# Reading a minibinder's interface with Leptospira hypoxanthine phosphoribosyltransferase

The surface this binder covers runs across a helix, a strand and neighboring loops of Leptospira hypoxanthine phosphoribosyltransferase, a purine salvage enzyme. It mixes nonpolar side chains with charged ones and exposed backbone. The binder, 63 residues long, lays its second helix across it.

Target sequence: MKKINSDILHPRFSREDISQKVKSLALQISEDYKKLNPIFICVLKGGVYFFTDLTREIPFSVEINFVQARSYSGTVSTGKIELLKDIDIDLSDRHVIIVEDILDTGFTLQYLVRHIFTRNPASLEIVTLLLKERKDTLEFPVKYIGWRIPDEFLVGYGLDFDGRYRNLPDIHVLEPGEPQFPV

Starting binder sequence: NPEVERLEKEIAELQAAIAYFEGLLKEAEDAGDDDRAYKTDFKIFQLEMALFRARNEKKRAEQ

Predicted structure:
């Protein structure tokens, strides 16, 4: 008997919901940065969809760059973050906005923020589309937040499960299917 | 400039708080208390962001 994937996707944020939120965030950022010539830094890979839509809503010229890091062993040690792609432009005296799709613990982003601090930018702020509710009292210092959400597993619009669902235009809550085998 | 003076005081307070928590982080690390080290380092990170924001605000106020 062949096993078929039975994942269930429950709609969470529609394409229209996302579009309106992105426009709202772009408006706030545009008002704050209109004379500062900001650099937007995309946190790869999941952030690419939100980053693209957000930056295309900015009504003035912006610069862009990309960064990628990952947790090497999945523990809480900062010594286990690997920088896969570094920023390749000079950030000195520049106004930097880091673009993230979703934040929960923020280990990778904390590392990236400290890394960028060493580049002496004039300012550094963070925009995230999604901010997960934390179990502790610690709050990540994010200036621009799309939605505050409970601890739920999301896919689509750059968010993946084992590389799947990343290119869905909507965000869904994933209910993973279980393998079914004959007994 | 009263705005600059306020921000100078805030910056000094943030620098002092960072130094205090850096001492606590060292203690947690020496004790092998990973949870306390994580929470202490996260607090330092929050203060570093606040410090960076205050310095940028001061630079604008001096213009």

All structures and outcomes here are computed predictions, plausible but untested by experiment. Each variant makes one replacement in the running best and is compared with it; the starting binder holds that role first.

## p.Phe45Leu

Does p.Phe45Leu, in the binder's second helix, leave binding unchanged?

Result: No, predicted binding goes down. Phe45 sits in the middle of the interface, against the target's Gln110, Val113, Arg114, Phe140 and Pro141. Leucine keeps these partners except Arg114. It is still hydrophobic, but probably too small to span the space between the target's helix and loop as the ring does. Phe45 stays.

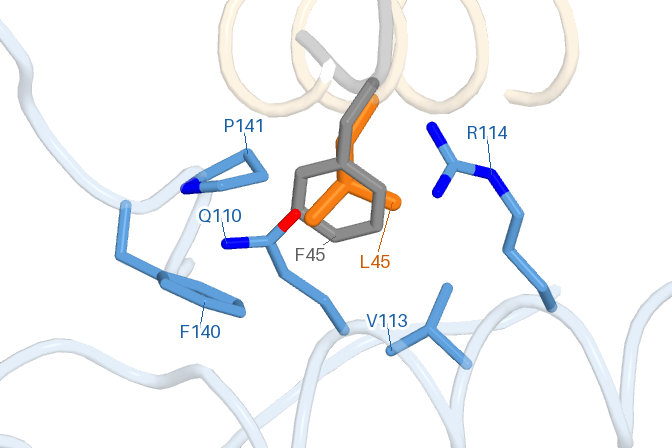
Binder p.Phe45Leu beside target Gln110, Val113, Arg114, Phe140 and Pro141, with the old side chain gray, the new one orange and target residues blue. Each close-up shows one of several predicted models, with close polar atoms joined by dashes; the text follows the consensus of the predictions, so the two can differ.

## p.Arg53Lys

Would p.Arg53Lys, farther along that helix, be a gain or a loss for binding?

Result: A predicted gain. Arg53 packs against the target's Glu125, forms a salt bridge with it and hydrogen-bonds to the backbone of Pro141. Lysine keeps the positive charge but makes no steady contact in this model, while the binder's Asn56 picks up packing with target Ala122. These contacts do not readily explain the improvement. The variant becomes the running best.

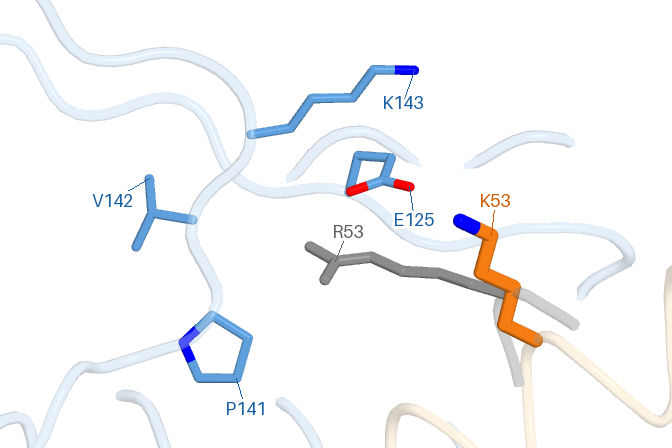
Binder p.Arg53Lys with target Glu125, Pro141, Val142 and Lys143.

## p.Phe52Trp

True or false: p.Phe52Trp makes the design a weaker binder.

Result: True, it is predicted to be weaker. Phe52, also on the second helix, lies against the target's Phe117, Pro121, Ser123 and Leu124. Tryptophan keeps them all and adds Ala122, but the binder's Asn56 loses a hydrogen bond to the Ala122 backbone. The larger ring may crowd a site that phenylalanine already fits, so Phe52 stays.

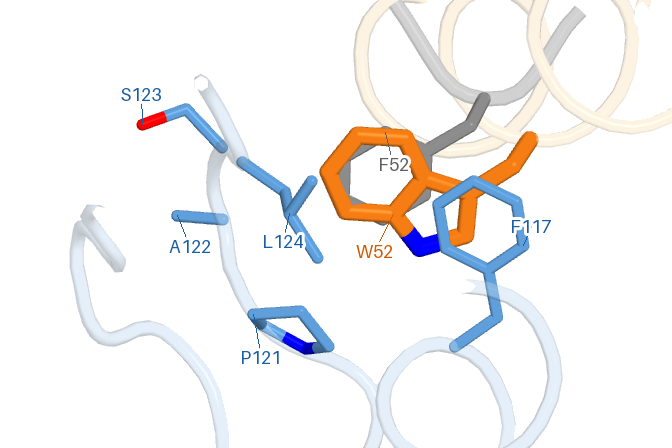
Binder p.Phe52Trp with target Phe117, Pro121, Ala122, Ser123 and Leu124.

## p.Met49Phe

Is binding the same after p.Met49Phe, one helical turn before position 52?

Result: No, modelled binding goes up. Met49 rests on the target's Val113, Phe117 and Pro141. Phenylalanine retains that packing and reaches Leu124 on the strand, although the binder's Asn56 loses its hydrogen bond to the backbone of target Ala122. A broad, rigid ring likely fills this nonpolar patch better than a flexible chain. The running best now carries Lys53 and Phe49.

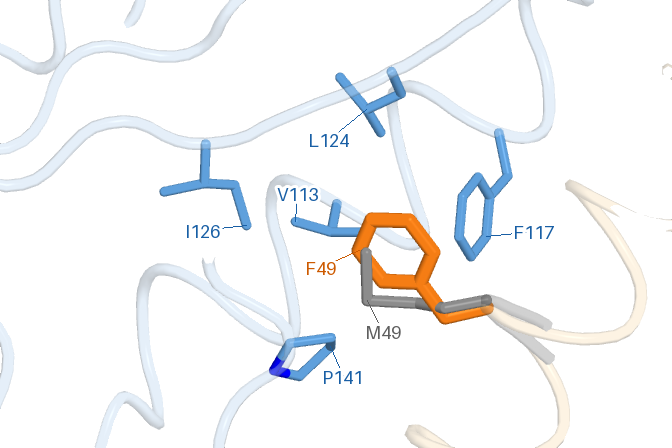
Binder p.Met49Phe with target Val113, Phe117, Leu124, Ile126 and Pro141.

## p.Glu48Val

Is p.Glu48Val, next door on the second helix, a gain or a loss?

Result: A large predicted loss. Glu48 forms a salt bridge with the target's Arg114; valine gives that up and packs against target Phe117 instead. The binder's Asp41 also loses its hydrogen bond to Gln110, Phe49 loses Leu124, and Asn56 trades packing on Ala122 for a hydrogen bond to its backbone.

Such scattered changes suggest that the charge pair helps seat the whole helix. Valine's poor helix propensity may add to the cost. Glu48 is kept.

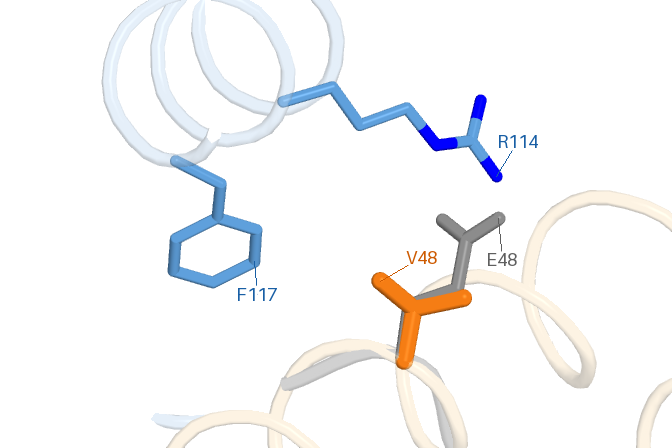
Binder p.Glu48Val with target Arg114 and Phe117.

## p.Gln46Leu

True or false: p.Gln46Leu, midway along the second helix, weakens binding.

Result: False; computed binding barely shifts. Gln46 hydrogen-bonds to the backbone of the target's Glu139. Leucine cannot do that and leans on target Pro141 instead, while the binder's Tyr38 loses its hydrogen bond to Arg134. New nonpolar contact may roughly offset the lost polar ones. The running best keeps Gln46.

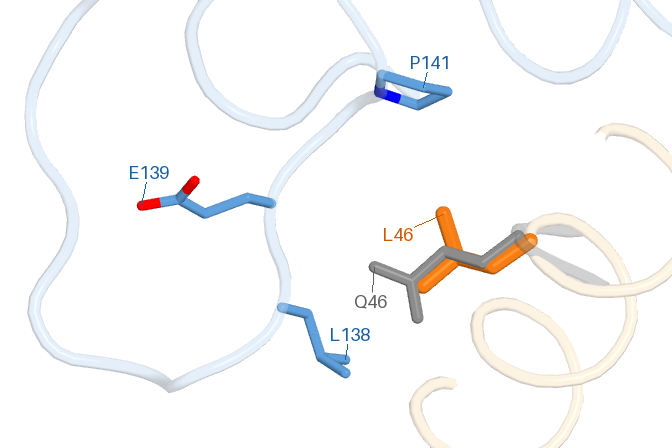
Binder p.Gln46Leu with target Leu138, Glu139 and Pro141.

## p.Lys26Gln

Does p.Lys26Gln, in the binder's first helix, leave binding unchanged?

Result: Yes, the prediction is about the same. Neither lysine nor glutamine has a steady partner on the target here, so removing the charge presumably matters little to the interface. The replacement is not carried forward.

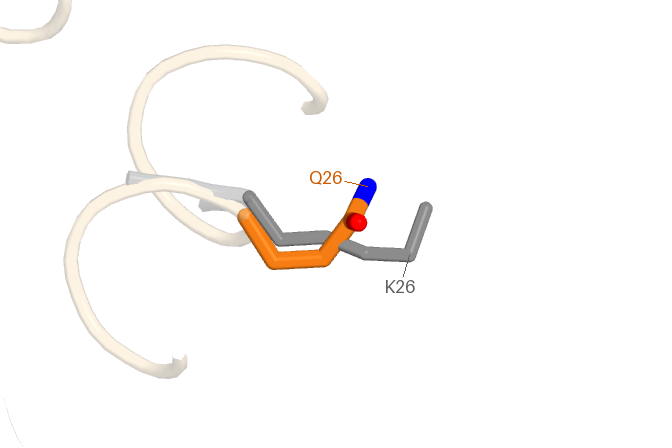
Binder p.Lys26Gln, with no target residue near enough to be drawn.

## p.Phe42Trp

Back on the second helix, would p.Phe42Trp be a gain or a loss?

Result: A predicted loss. Phe42 nestles against the target's loop residues Arg134, Leu138, Glu139 and Phe140. Tryptophan keeps these, extends to Thr105, Gly106 and Gln110, and hydrogen-bonds to the Glu139 backbone. Meanwhile the binder's Asp41 loses its hydrogen bond to Gln110. The extra bulk may disturb that neighboring pair, and touching more of the target need not mean fitting it better. Phe42 stays.

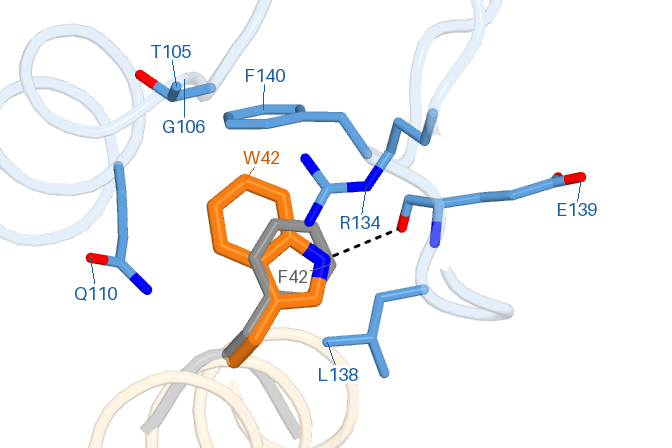
Binder p.Phe42Trp with target Thr105, Gly106, Gln110, Arg134, Leu138, Glu139 and Phe140.

## p.Ile44Ala

True or false: p.Ile44Ala, on the same helix, makes a weaker binder.

Result: False; expected binding hardly moves. Ile44 only grazes the target's Arg114, and so does alanine. The binder's Asp41 gains a hydrogen bond to Arg114 involving the backbone, with no evident net benefit. Isoleucine's bulk seems to add little at this edge of the interface, and the running best is unchanged.

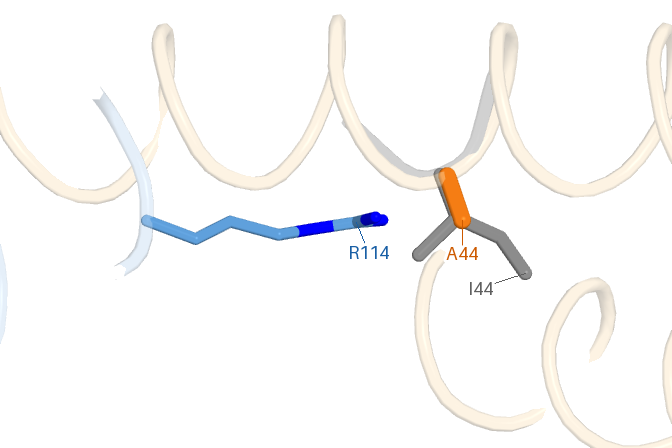
Binder p.Ile44Ala with target Arg114.

## p.Phe45Gln

Does binding hold steady with p.Phe45Gln?

Result: No, predicted binding falls sharply. Phenylalanine here packs between the target's Gln110, Val113 and Arg114 on one side and Phe140 and Pro141 on the other. With glutamine the binder cannot be reliably placed on the target, so there are no new contacts to describe. Together with the leucine variant, this suggests that the position needs both nonpolar character and the breadth of a ring. Phe45 remains.

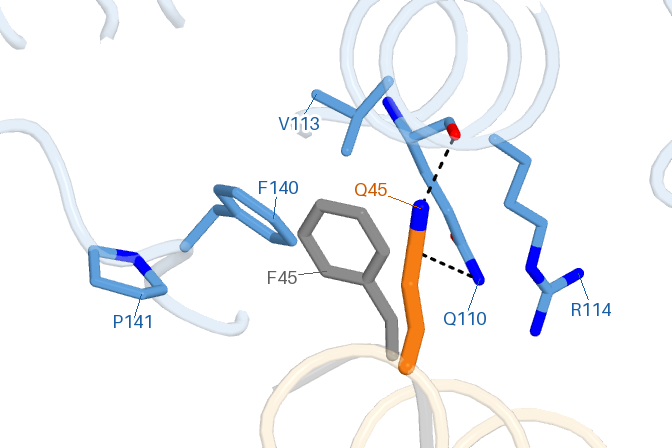
Binder p.Phe45Gln with target Gln110, Val113, Arg114, Phe140 and Pro141.

## p.Phe42Tyr

Would adding a hydroxyl group, through p.Phe42Tyr, bring a gain or a loss?

Result: A loss, the model predicts. Like phenylalanine, tyrosine packs against the target's Leu138, Glu139 and Phe140. It adds a hydrogen bond to the Phe140 backbone but no longer packs against Arg134. As with tryptophan, a new hydrogen bond is not enough, perhaps because the enlarged ring must sit differently in the loop. Phe42 is retained.

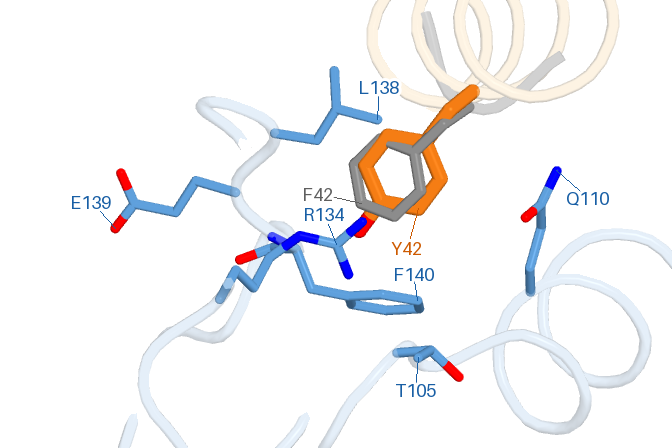
Binder p.Phe42Tyr with target Thr105, Gln110, Arg134, Leu138, Glu139 and Phe140.

## p.Arg60Ser

True or false: p.Arg60Ser, near the end of the second helix, weakens binding.

Result: False; modelled binding is much the same. Arg60 just brushes the target's Ala122, and serine has no lasting contact. The binder's Asn56 regains its hydrogen bond to the Ala122 backbone. That bond comes and goes without tracking the outcomes, so it is probably not decisive. The running best keeps Arg60.

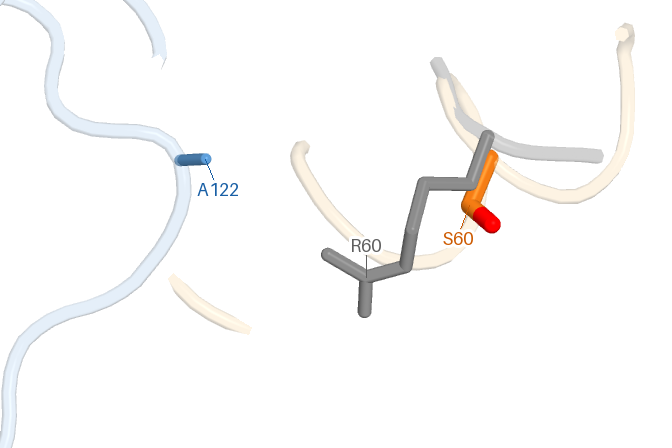
Binder p.Arg60Ser with target Ala122.

## p.Phe42Val

Does a smaller side chain, p.Phe42Val, leave binding unchanged?

Result: No, computed binding goes down. Valine reaches only the target's Leu138, giving up Arg134, Glu139 and Phe140. The binder's Tyr38 and Asp41 also lose their hydrogen bonds to Arg134 and Gln110, respectively. Valine likely leaves the site underfilled, and since larger rings fare worse too, phenylalanine appears to match its shape. Phe42 stays.

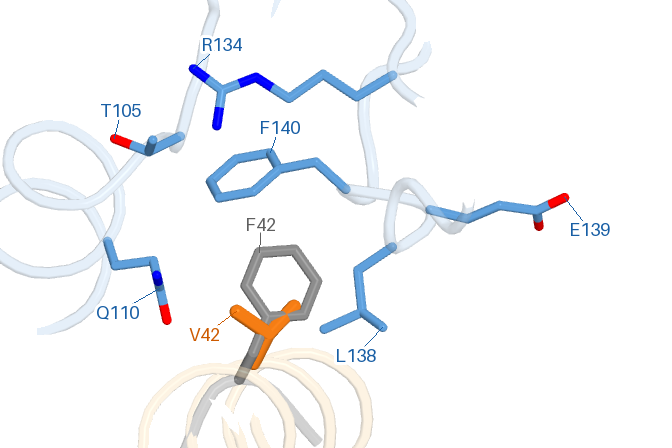
Binder p.Phe42Val with target Thr105, Gln110, Arg134, Leu138, Glu139 and Phe140.

## p.Phe49Gln

Is p.Phe49Gln a gain or a loss for binding to the target?

Result: A predicted loss. Glutamine still touches the target's Phe117 and Pro141, but loses the ring's packing with Val113 and Leu124. Its polar amide is probably a poor match for these hydrophobic neighbors. Phenylalanine covers more of the patch than either methionine or glutamine, and it stays.

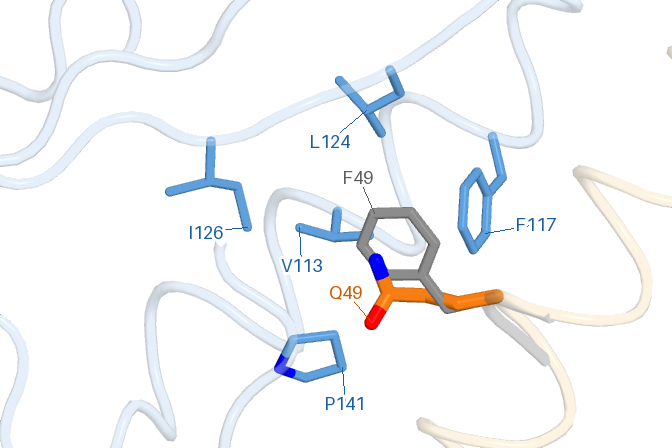
Binder p.Phe49Gln with target Val113, Phe117, Leu124, Ile126 and Pro141.

## p.Asp41Tyr

True or false: p.Asp41Tyr, early in the second helix, makes a weaker binder.

Result: True, weaker binding is expected. Asp41 hydrogen-bonds to the target's Gln110 and forms a salt bridge with Arg114. Tyrosine packs against both, reaches Val76 and Phe107, and hydrogen-bonds to Arg114. The binder's Glu29 also gains packing and a hydrogen bond with target Ser77. All this apparently fails to make up for the lost charge pair and the bond to Gln110, so Asp41 is kept.

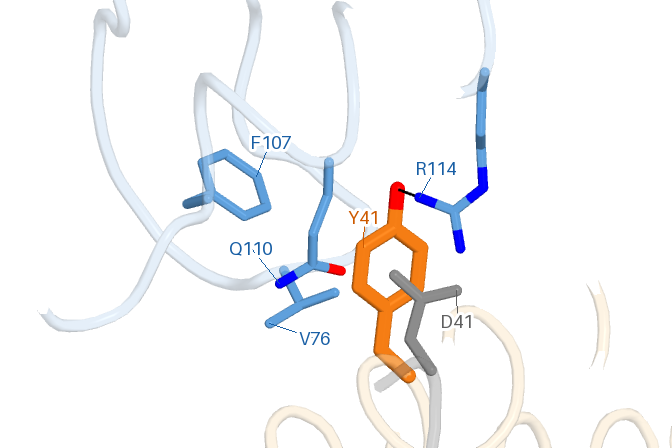
Binder p.Asp41Tyr with target Val76, Phe107, Gln110 and Arg114.

## p.Phe52Leu

Does p.Phe52Leu leave binding where it is?

Result: No, predicted binding goes down. Leucine holds on to the target's Phe117 and Leu124 but loses Pro121 and Ser123. Elsewhere, binder Glu48 gains packing with Phe117, and Asp41 and Asn56 gain backbone-mediated hydrogen bonds with Arg114 and Ala122, respectively. Leucine seems too small for the site where tryptophan seems too large. Phe52 remains.

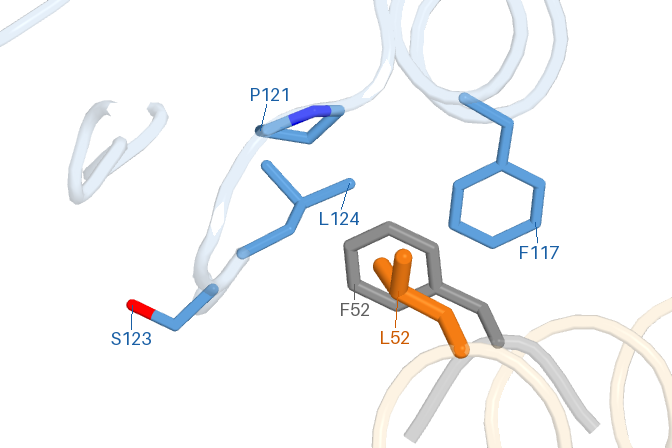
Binder p.Phe52Leu with target Phe117, Pro121, Ser123 and Leu124.

## p.Asp41Ser

Would p.Asp41Ser be a gain or a loss?

Result: A modelled loss. Short and uncharged, serine only skims the target's Gln110 and Arg114, keeping neither aspartate's hydrogen bond nor its salt bridge. Since a small and a large neutral residue both fall short, the carboxylate is probably what matters. Asp41 stays.

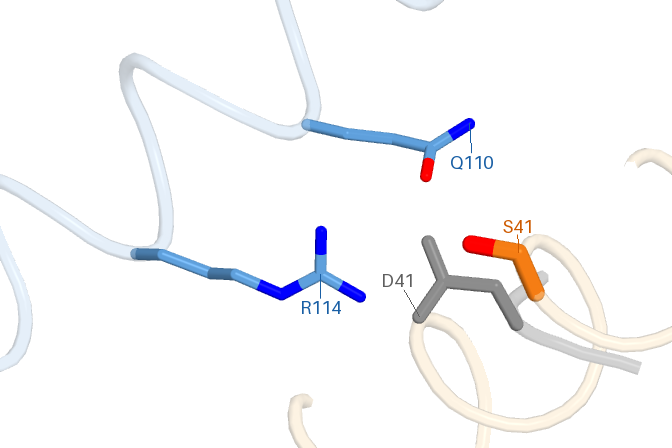
Binder p.Asp41Ser with target Gln110 and Arg114.

## The resulting design

The best design overall carries p.Arg53Lys and p.Met49Phe. It is predicted to bind far better than the starting binder, and its interface is modelled with confidence.

Final binder sequence: NPEVERLEKEIAELQAAIAYFEGLLKEAEDAGDDDRAYKTDFKIFQLEFALFKARNEKKRAEQ

In this final model, binder Lys53 does form a salt bridge with target Glu125, though that contact is not steady when lysine first appears. Binder Lys59 also pairs with target Asp93, and binder Lys39 packs against target Leu138.

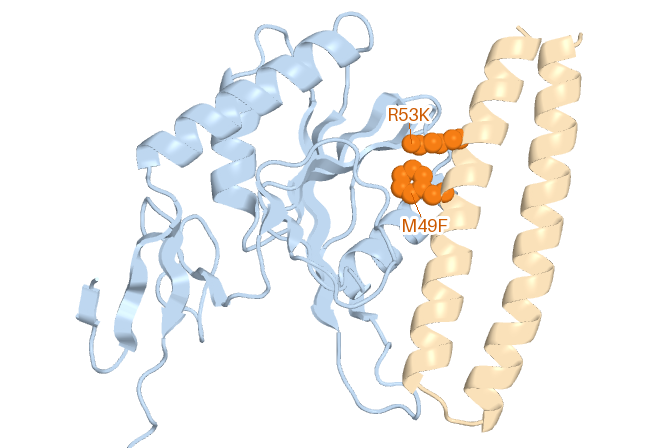
The whole final complex, with the target pale blue, the binder pale orange and side chains that differ from the start as orange spheres.

## What does this target want from a binder?

The predictions favor a helix with a stripe of phenylalanines at binder positions 42, 45, 49 and 52. Phe42 fits the target loop from Arg134 to Phe140, and Phe45 spans from that loop to the target's helix. Phe49 covers the patch formed by target Val113, Phe117, Leu124 and Pro141, while Phe52 lies between Phe117 and the start of the strand.

Beside this stripe, they favor acidic side chains at binder positions 41 and 48, both paired with target Arg114. Lysine is preferred to arginine at 53, for reasons that remain unclear. Binder positions 26, 44, 46 and 60 tolerate the one replacement tried at each.

The predictions argue against smaller side chains anywhere in the stripe, glutamine at 45 or 49, larger rings at 42 or 52, and giving up either acid, even in exchange for extra packing. The heaviest predicted costs come from making position 45 polar and from replacing Glu48 with valine.